# A nanobody against a bacterial HNH motif protein

An isoleucine on a short helix stood out on the target, a bacterial protein containing an HNH endonuclease signature motif. The starting nanobody surrounded this side chain with residues from two of its loops.

Target sequence: MPRKHNTDANGSEWTEITKLEIWYKAQPISGRPSNLWRRDCCGFAIRYTDFGNRDSMYGWEIDHIYPVAKGGNDNPRNLQPLNWKNNAQKGDSLTWNCPK

Starting nanobody: EVQLVESGGGLVQPGGSLRLSCAASGSLPNINGMAWYRQAPGKGRELVAGILSNGSIPYADSVKGRFTISRDNAKNTLYLQMNSLRPEDTAVYYCAFLQSNRVTGRKTEYWGQGTLVTVSS

Predicted structure:
Amino acid sequence: MPRKHNTDANGSEWTEITKLEIWYKAQPISGRPSNLWRRDCCGFAIRYTDFGNRDSMYGWEIDHIYPVAKGGNDNPRNLQPLNWKNNAQKGDSLTWNCPK
Amino acid sequence: EVQLVESGGGLVQPGGSLRLSCAASGSLPNINGMAWYRQAPGKGRELVAGILSNGSIPYADSVKGRFTISRDNAKNTLYLQMNSLRPEDTAVYYCAFLQSNRVTGRKTEYWGQGTLVTVSS
């Protein structure tokens, strides 16, 4: 079975401290609380409380930079916060770039 | 089973100080993430402060300059010094420790039961 999106390499839910570690990799937004609002590496806004929520325009997920399907692991260096639209576009690609 | 135990909560007047402690009930090796969260009545749980695996120490904007997170590695104990307390700091405070297996990458997160902090005149 394919691994469910937004899960660790073993298909389990992310822990809260891992969410926190990865959240703080995102770019803060001037004038907004940085524990609640940030931008992903593509400049898309994300809201901490919308983690895993694909019904929100600010929904975000933890992405494996080197995808699990290709051997990527859960080392924090291999993890990044992405707005879900960017994460869905990236998929398992090794050559994905932020939308223009 | 290992449990985290918070202590140091209580009733304090605005402007006062409290120091929270969090310790494991037994041996808990390989902790590389620790954090304090809080939950006020009718609200969601929010980060207060954390000590992350890369050494960074984030604080919620609402507590910066007033709260200080620290740890004692020898005792595997987490602390939160809370100064200049305000009524909006009233909440149940929870600690969490992240244990990681460096070989497999598996993570286990432990939570305390919470300690109540009430800031009221």
């Amino acid at each position: 079975m394919p691994r469910k999106h937004n899960t660790d390499a073993n298909g389990s839910e992310w822990t809260e401290i891992t969410k926190l570690e990865i959240w703080y990799k995102a770019q803060p937004i001037s004038g907004r609380p940085s524990n609640l609002w940030r931008r992903d590496c593509c400049g898309f806004a994300i809201r901490y409380t919308d983690f895993g929520n694909r019904d929100s325009m600010y929904g975000w997920e933890i992405d494996h930079i080197y995808p699990v399907a290709k051997g990527g692991n859960d080392n924090p260096r291999n993890l990044q916060p992405l707005n879900w639209k960017n994460n869905a576009q990236k998929g398992d690609s090794l050559t994905w770039n932020c939308p223009k | 089973e290992v449990q985290l135990v918070e202590s140091g909560g209580g009733l304090v007047q605005p402007g006062g100080s409290l120091r929270l402690s969090c310790a494991a009930s037994g041996s808990l090796p390989n902790i590389n993430g620790m954090a304090w969260y809080r939950q006020a009545p009718g609200k969601g749980r929010e980060l207060v402060a954390g000590i992350l695996s890369n050494g960074s120490i984030p604080y919620a904007d609402s507590v910066k300059g007033r709260f200080t997170i620290s740890r004692d590695n020898a005792k595997n104990t987490l602390y939160l010094q809370m100064n200049s307390l305000r009524p909006e700091d009233t909440a149940v405070y929870y600690c969490a420790f992240l244990q990681s297996n460096r070989v497999t990458g598996r993570k286990t997160e432990y939570w305390g039961q919470g300690t109540l902090v009430t800031v009221s005149s």

Numbering runs sequentially along each chain, without an antibody scheme. That isoleucine, Ile17, shared its helix with the target's Glu16, Thr18, Leu20, Glu21 and Tyr24, with loop residues Thr15 and Asn73 to Asn75 nearby.

Structures and effects alike were computed, by comparing modelled interfaces, and nothing was measured. Each trial changed the best design so far, called the template, and was compared with it.

## CDR2 and CDR3 along the helix

The first trial combined L52Y and S53N in the binder's CDR2. Leu52 had rested against the target's Leu20 and Glu21, and Ser53 had hydrogen-bonded to Glu21. The pair was predicted to destabilize the complex severely, and the template stayed. No reliable binding arrangement emerged. Both replacements were larger, so crowding was a possible cause.

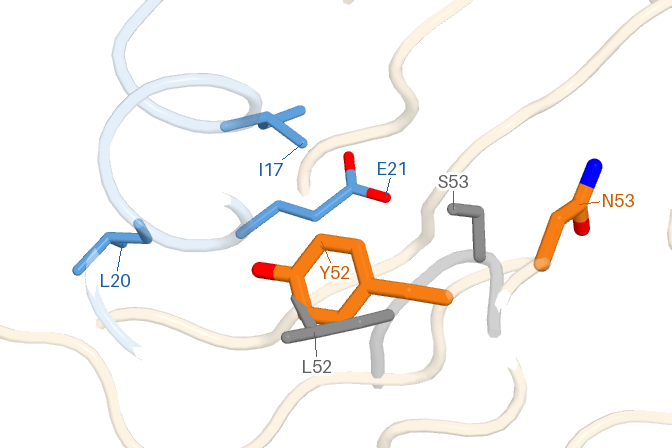
L52Y and S53N near Ile17, Leu20 and Glu21, with old side chains gray, new ones orange and target residues blue. Only one of the repeated predictions is pictured each time, with dashes for its possible hydrogen bonds; the text counts only contacts that most of the models share.

A96F and E109Y came next, both in CDR3. Ala96 had touched the target's Ile17, while Glu109 lay against Thr15 and Glu16 and hydrogen-bonded to the backbone of Glu16 and Ile17. This variant scored far below the template and could not be placed with confidence. Two rings may have been too bulky, and tyrosine could hardly mimic a carboxylate accepting bonds from backbone NH groups.

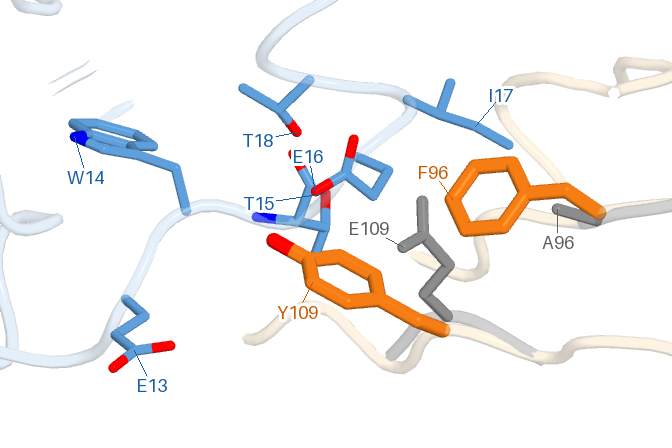
A96F and E109Y, laid onto the earlier pose, near target residues Glu13 to Thr18.

Another trial paired E109Y with P58M. Besides altering Glu109's backbone bonds, this replaced the CDR2 proline that sat against the target's Tyr24. Much weaker binding was predicted, with no trustworthy pose. The shared change cast suspicion on Tyr109, though losing proline's rigidity could also have mattered.

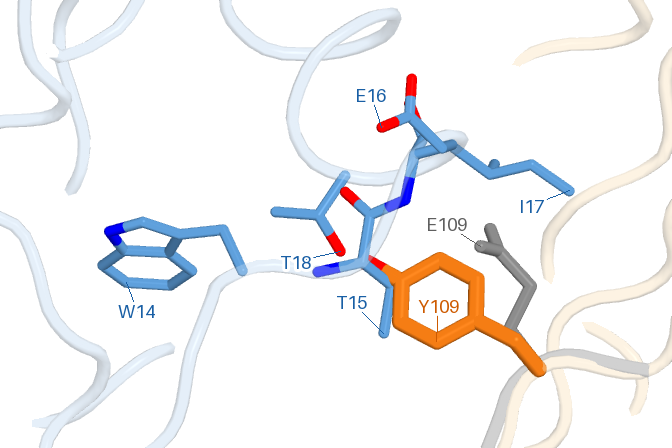
E109Y, laid onto the earlier pose, beside target residues Trp14 to Thr18.

L98V and R106I changed two CDR3 residues: Leu98, which covered the target's Thr15 and Ile17, and Arg106, which leaned on Asn10. Together they were expected to reduce affinity and were dropped. Val98 reached Ile17 but not Thr15, Ile106 only grazed Asn10, and the binder's Ala96 lost Ile17. The shorter side chains probably left the interface less well filled.

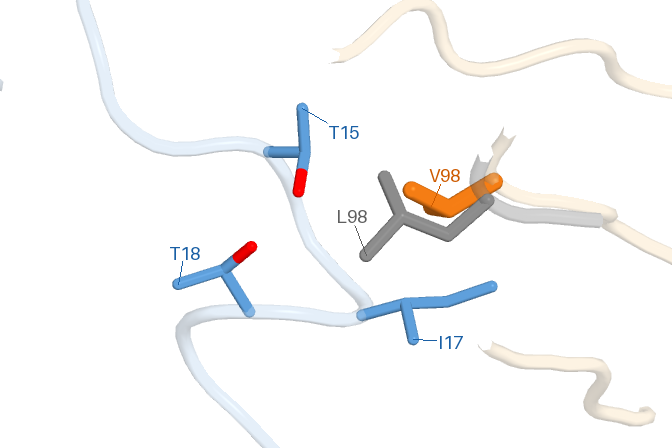
L98V beside the target's Thr15, Ile17 and Thr18.

## CDR2 over Leu20, Glu21 and Tyr24

L52T, on its own, put a small polar residue where the binder's leucine met the target's Leu20 and Glu21. It was predicted to be harmful. Thr52 kept both neighbours, while the binder's Tyr37 gained a hydrogen bond to the Glu16 backbone and Pro58 reached Leu20. These contacts did not explain the loss, although threonine may have buried less nonpolar surface.

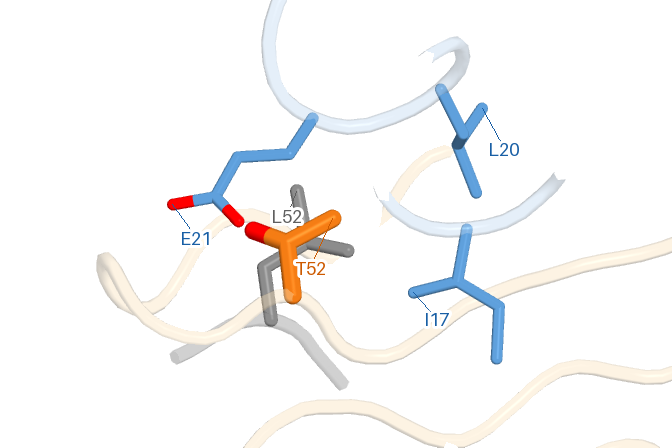
L52T facing the target's Ile17, Leu20 and Glu21.

L52N replaced the same leucine, on Leu20 and Glu21, with an amide of similar size. The variant was predicted to bind far more weakly, and its position on the target became uncertain. With threonine, this suggested that the spot needed hydrophobic character, since burying a polar group beside Leu20 would cost it its bonds to water.

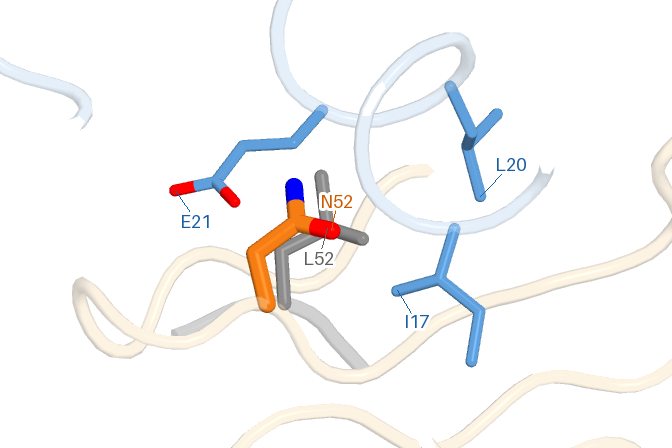
L52N with the target's Ile17, Leu20 and Glu21.

S53K and P58I altered the binder's hydrogen bond to Glu21 and its proline contact with Tyr24. A steep fall in affinity was expected, and the template stayed. No dependable pose appeared. Lysine might have suited the acidic Glu21, but its length, or a loop loosened by losing proline, may have outweighed that.

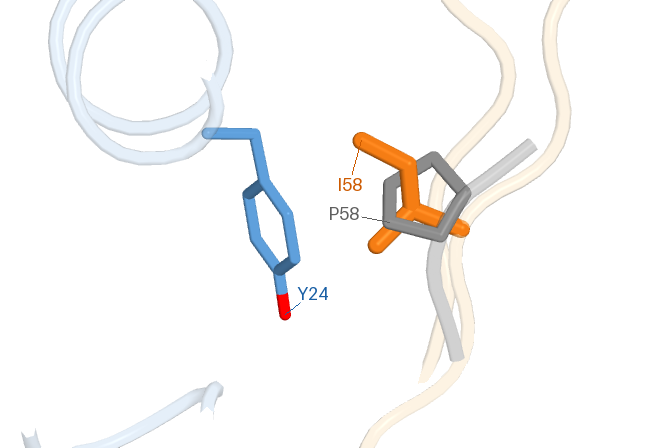
P58I next to the target's Tyr24.

## Around Ile17 and out to the rim

A35S added a hydroxyl to the CDR1 alanine touching the target's Ile17, and E109V removed the carboxylate bonded to the Glu16 and Ile17 backbone. The combination was predicted to be very harmful, leaving no credible arrangement. Valine could not accept those bonds, and serine brought polarity to a hydrophobic contact, so either might have contributed.

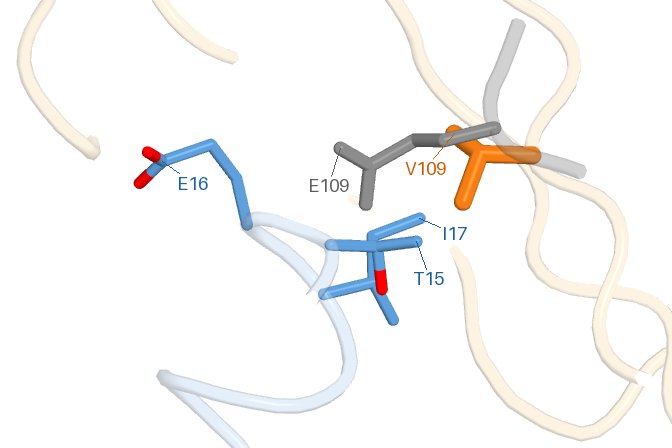
E109V beside the target's Thr15, Glu16 and Ile17.

Y59E and E109P followed. Tyr59 in CDR2 had only brushed the target's Tyr24, whereas Glu109 held the start of the helix. The pair scored far below the template and gave no convincing pose. Proline seemed the likelier cause, as it lacked the carboxylate and constrained the loop, but the two changes were not separated.

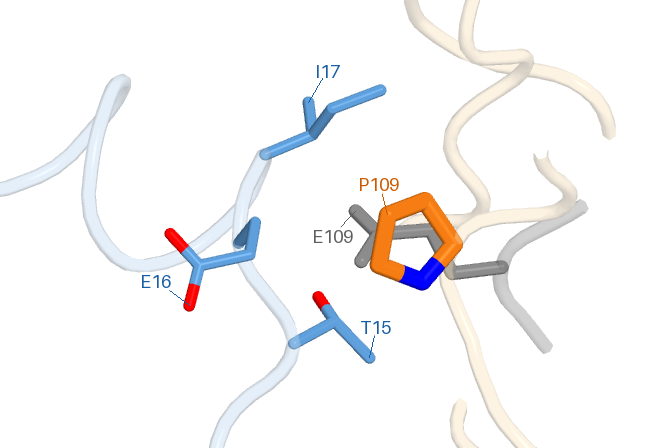
E109P, laid onto the earlier pose, near the target's Thr15, Glu16 and Ile17.

Y59F removed just the hydroxyl from that binder tyrosine at the fringe of Tyr24. The change was predicted to be harmless but brought no gain, so the template stayed. Phe59 remained marginal, and Ala96 lost its contact with Ile17. Apparently neither that contact nor the hydroxyl contributed much.

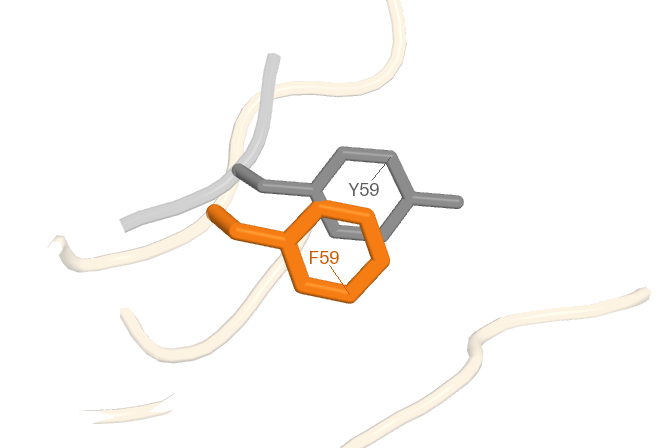
Y59F, with no target residue close enough to be drawn.

G33F and L98F placed rings at CDR1's Gly33, scarcely in contact with the target's Ile17, and at Leu98, which lay on Thr15 and Ile17. The model predicted strong destabilization of the complex and could not settle on a pose. Two phenylalanines may have been more than the space around Ile17 could hold.

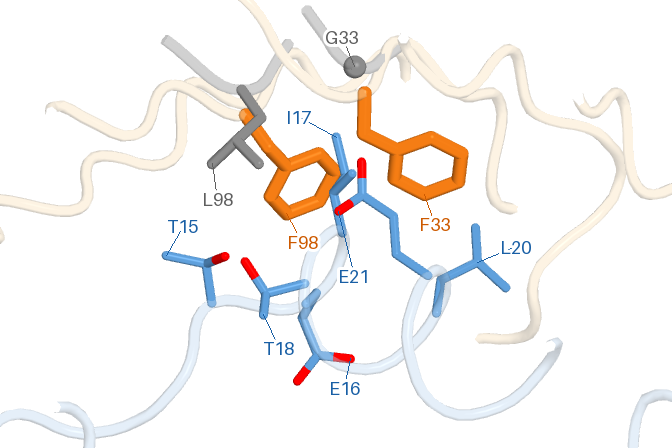
G33F and L98F, laid onto the earlier pose, near the target's Thr15, Ile17, Leu20 and Glu21.

## CDR3 and CDR2 beside Thr18 and Glu21

S56Q and K107R were made together. Ser56 in CDR2 had no consistent target contact, and Lys107 in CDR3 merely skimmed Thr18, Thr15 and Asp74. The variant was predicted to bind more tightly and became the template. Arg107 hydrogen-bonded to Thr18 and formed a salt bridge with Glu21, while Gln56 settled against Tyr24. The binder's Pro58 gained Leu20, though Leu47 lost Tyr24 and Ala96 lost Ile17. Arginine's broad guanidinium group probably bridged two partners better than lysine's single amine, but glutamine's reach may also have helped.

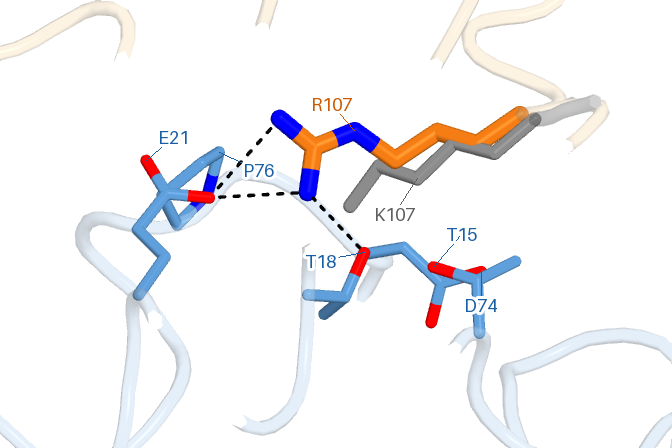
K107R among the target's Thr15, Thr18, Glu21, Asp74 and Pro76.

E109T changed only the binder glutamate that had lain along Thr15 and bonded to the backbone of Glu16 and Ile17. It was expected to reduce affinity sharply, and no reliable pose remained. This isolated position 109. Backbone NH groups at the start of a helix lack partners within it and favor a nearby negative charge, which the short, neutral threonine could not supply. The same loss plausibly affected the tyrosine, valine and proline variants.

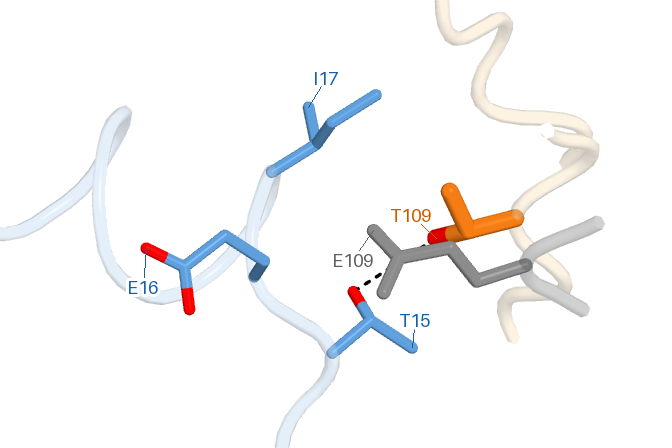
E109T near the target's Thr15, Glu16 and Ile17.

R107Y and E109Y exchanged two charged CDR3 residues for tyrosines, one bonded to the target's Thr18 and Glu21 and the other to the helix backbone. The result scored far below the template, with no secure placement. Both charges were gone, but since replacing Glu109 alone had been so costly, the trial said little about Arg107.

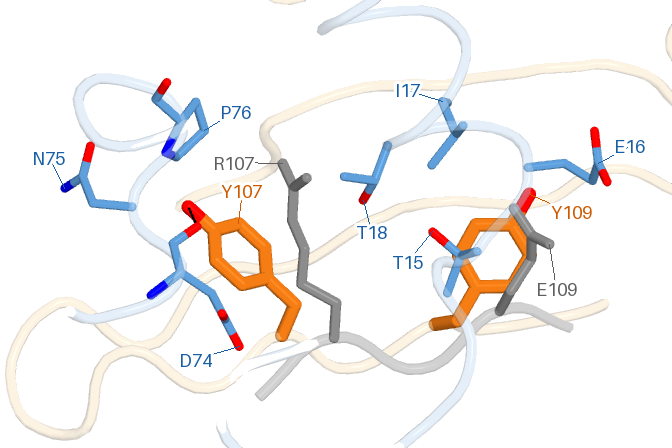
R107Y and E109Y near the target's Thr15 to Thr18 and Asp74 to Pro76.

S53P changed a CDR2 serine that, in this template, was hardly touching the target's Glu21. Proline was predicted to be helpful and was carried forward. Its ring lay against Glu21, although the binder's Gln56 slipped off Tyr24 and Pro58 off Leu20. A compact ring may have covered the glutamate's carbon chain and stiffened the loop, without the reach of the asparagine or lysine tried earlier.

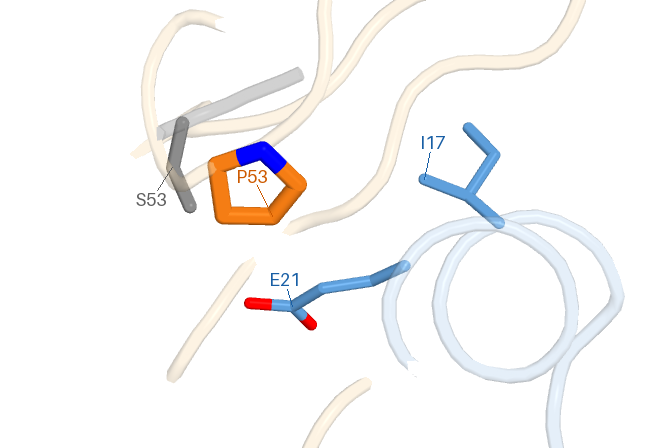
S53P beside the target's Ile17 and Glu21.

L52H and Q56E replaced the binder's leucine on Leu20 and its glutamine, now at the very edge of Tyr24. They were predicted to destabilize the complex greatly, and the pose was left unresolved. Histidine fit the pattern of more polar residues faring poorly at position 52, though a new negative charge near the target's Glu21 might also have hurt.

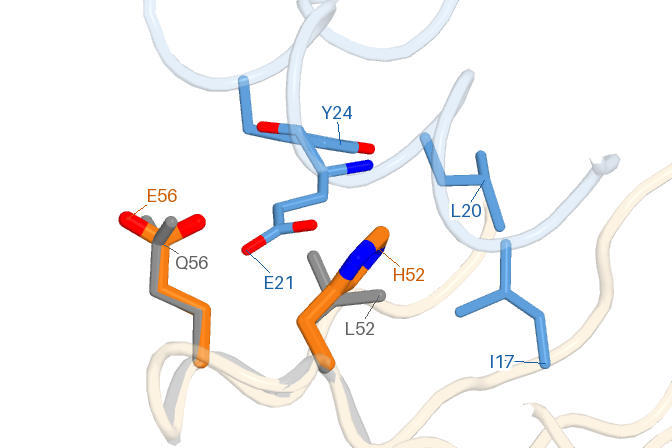
L52H and Q56E, laid onto the earlier pose, near the target's Ile17, Leu20, Glu21 and Tyr24.

## CDR1 and CDR3 around Ile17

A35M enlarged the CDR1 alanine against the target's Ile17, while R106N shortened a CDR3 arginine that was now hydrogen-bonded to Asn10. Far weaker binding was predicted, without a believable pose, and the pair was discarded. Methionine may have crowded Ile17, or asparagine may have fallen short of Asn10.

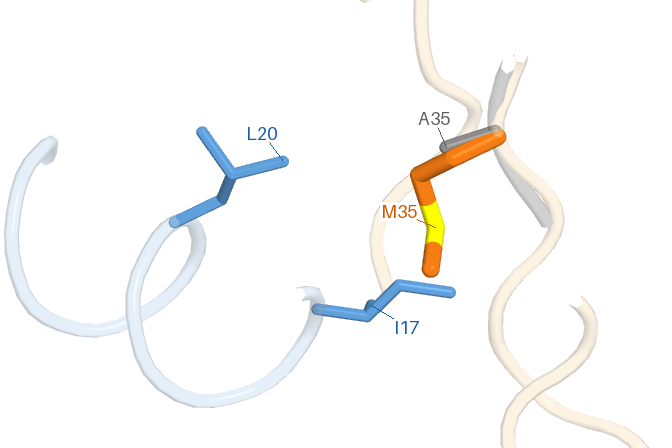
A35M, laid onto the earlier pose, near the target's Ile17 and Leu20.

L98F was then made alone, at the binder leucine covering Thr15 and Ile17. It was predicted to be very harmful. Phe98 kept Ile17 but lost Thr15, Ala35 left Ile17, and Arg107 lost its bond to Thr18. New contacts did not compensate: the binder's Tyr37 met Glu16, Thr104 made a backbone-to-backbone hydrogen bond with Asn75, and Arg106 formed a salt bridge with Asp8. The ring probably displaced its neighbours, so leucine seemed a better fit than either phenylalanine or the shorter valine.

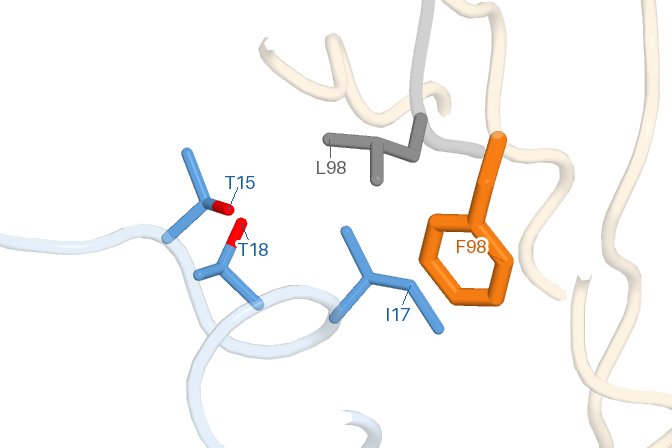
L98F against the target's Thr15, Ile17 and Thr18.

N32L and G33V changed adjacent CDR1 residues. Asn32 had no lasting target contact, and Gly33 only just reached Ile17. The pair was expected to enhance affinity and became the template. Leu32 lay against Glu21 and Pro76, and Val33 against Ile17 and Glu21. The nanobody shifted, bringing Tyr37 onto Ile17 and Gln56 back onto Tyr24, with a hydrogen bond to its backbone. Ala35 lost Ile17, Leu98 lost Thr15, and Glu109 lost its bond to the Glu16 backbone. Moderately sized nonpolar side chains probably filled space left empty before, though neither change was tested alone.

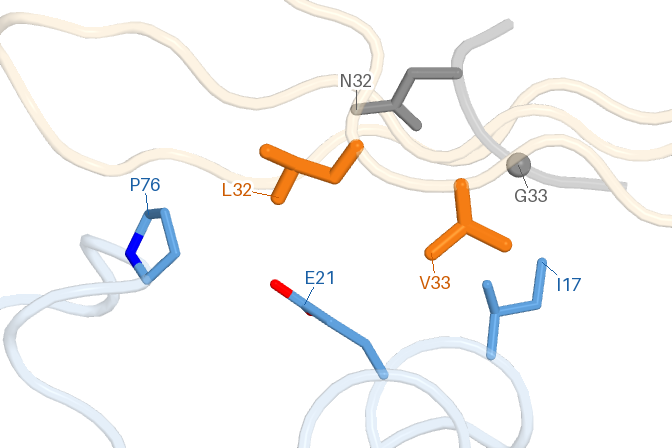
N32L and G33V by the target's Ile17, Glu21 and Pro76.

## The whole interface

The best design carried N32L, G33V, S53P, S56Q and K107R. It scored far above the starting nanobody, and its interface was predicted with confidence.

Final nanobody: EVQLVESGGGLVQPGGSLRLSCAASGSLPNILVMAWYRQAPGKGRELVAGILPNGQIPYADSVKGRFTISRDNAKNTLYLQMNSLRPEDTAVYYCAFLQSNRVTGRRTEYWGQGTLVTVSS

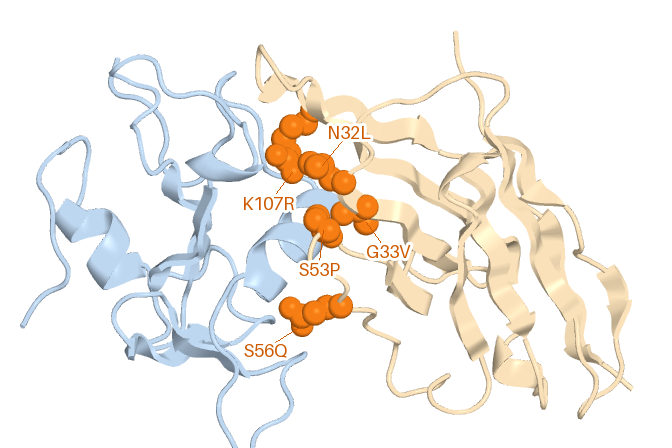
The whole final complex, with the target pale blue, the binder pale orange and side chains that differ from the start as orange spheres.

The predictions favored a close, largely nonpolar cover over the target's helix. Ile17 was enclosed by the binder's Val33, Tyr37, Leu98, Glu109 and Trp111. Leu20 met Leu47 and Leu52, while Leu32, Val33 and Pro53 covered Glu21. Tyr24 took packing from Leu52, Gln56 and Pro58, and its backbone bonded to Asn54 and Gln56, which also reached the target's Arg38.

Two charged binder residues flanked this cover. Arginine at 107 paired with Glu21 and bonded to Thr18 and the Asp74 backbone, although its benefit was never separated from that of Gln56. Glutamate at 109 ended up hydrogen-bonded to Thr15, and every variant replacing it scored far below its template.

For this target, the predictions favored keeping that glutamate, leucines at 52 and 98, and compact nonpolar residues at 32, 33 and 53. They disfavored polar replacements at 52 and phenylalanine at 98. More tentatively, since the evidence came from paired changes, they argued against bulky residues at 33, 35 and 96 and against giving up Pro58.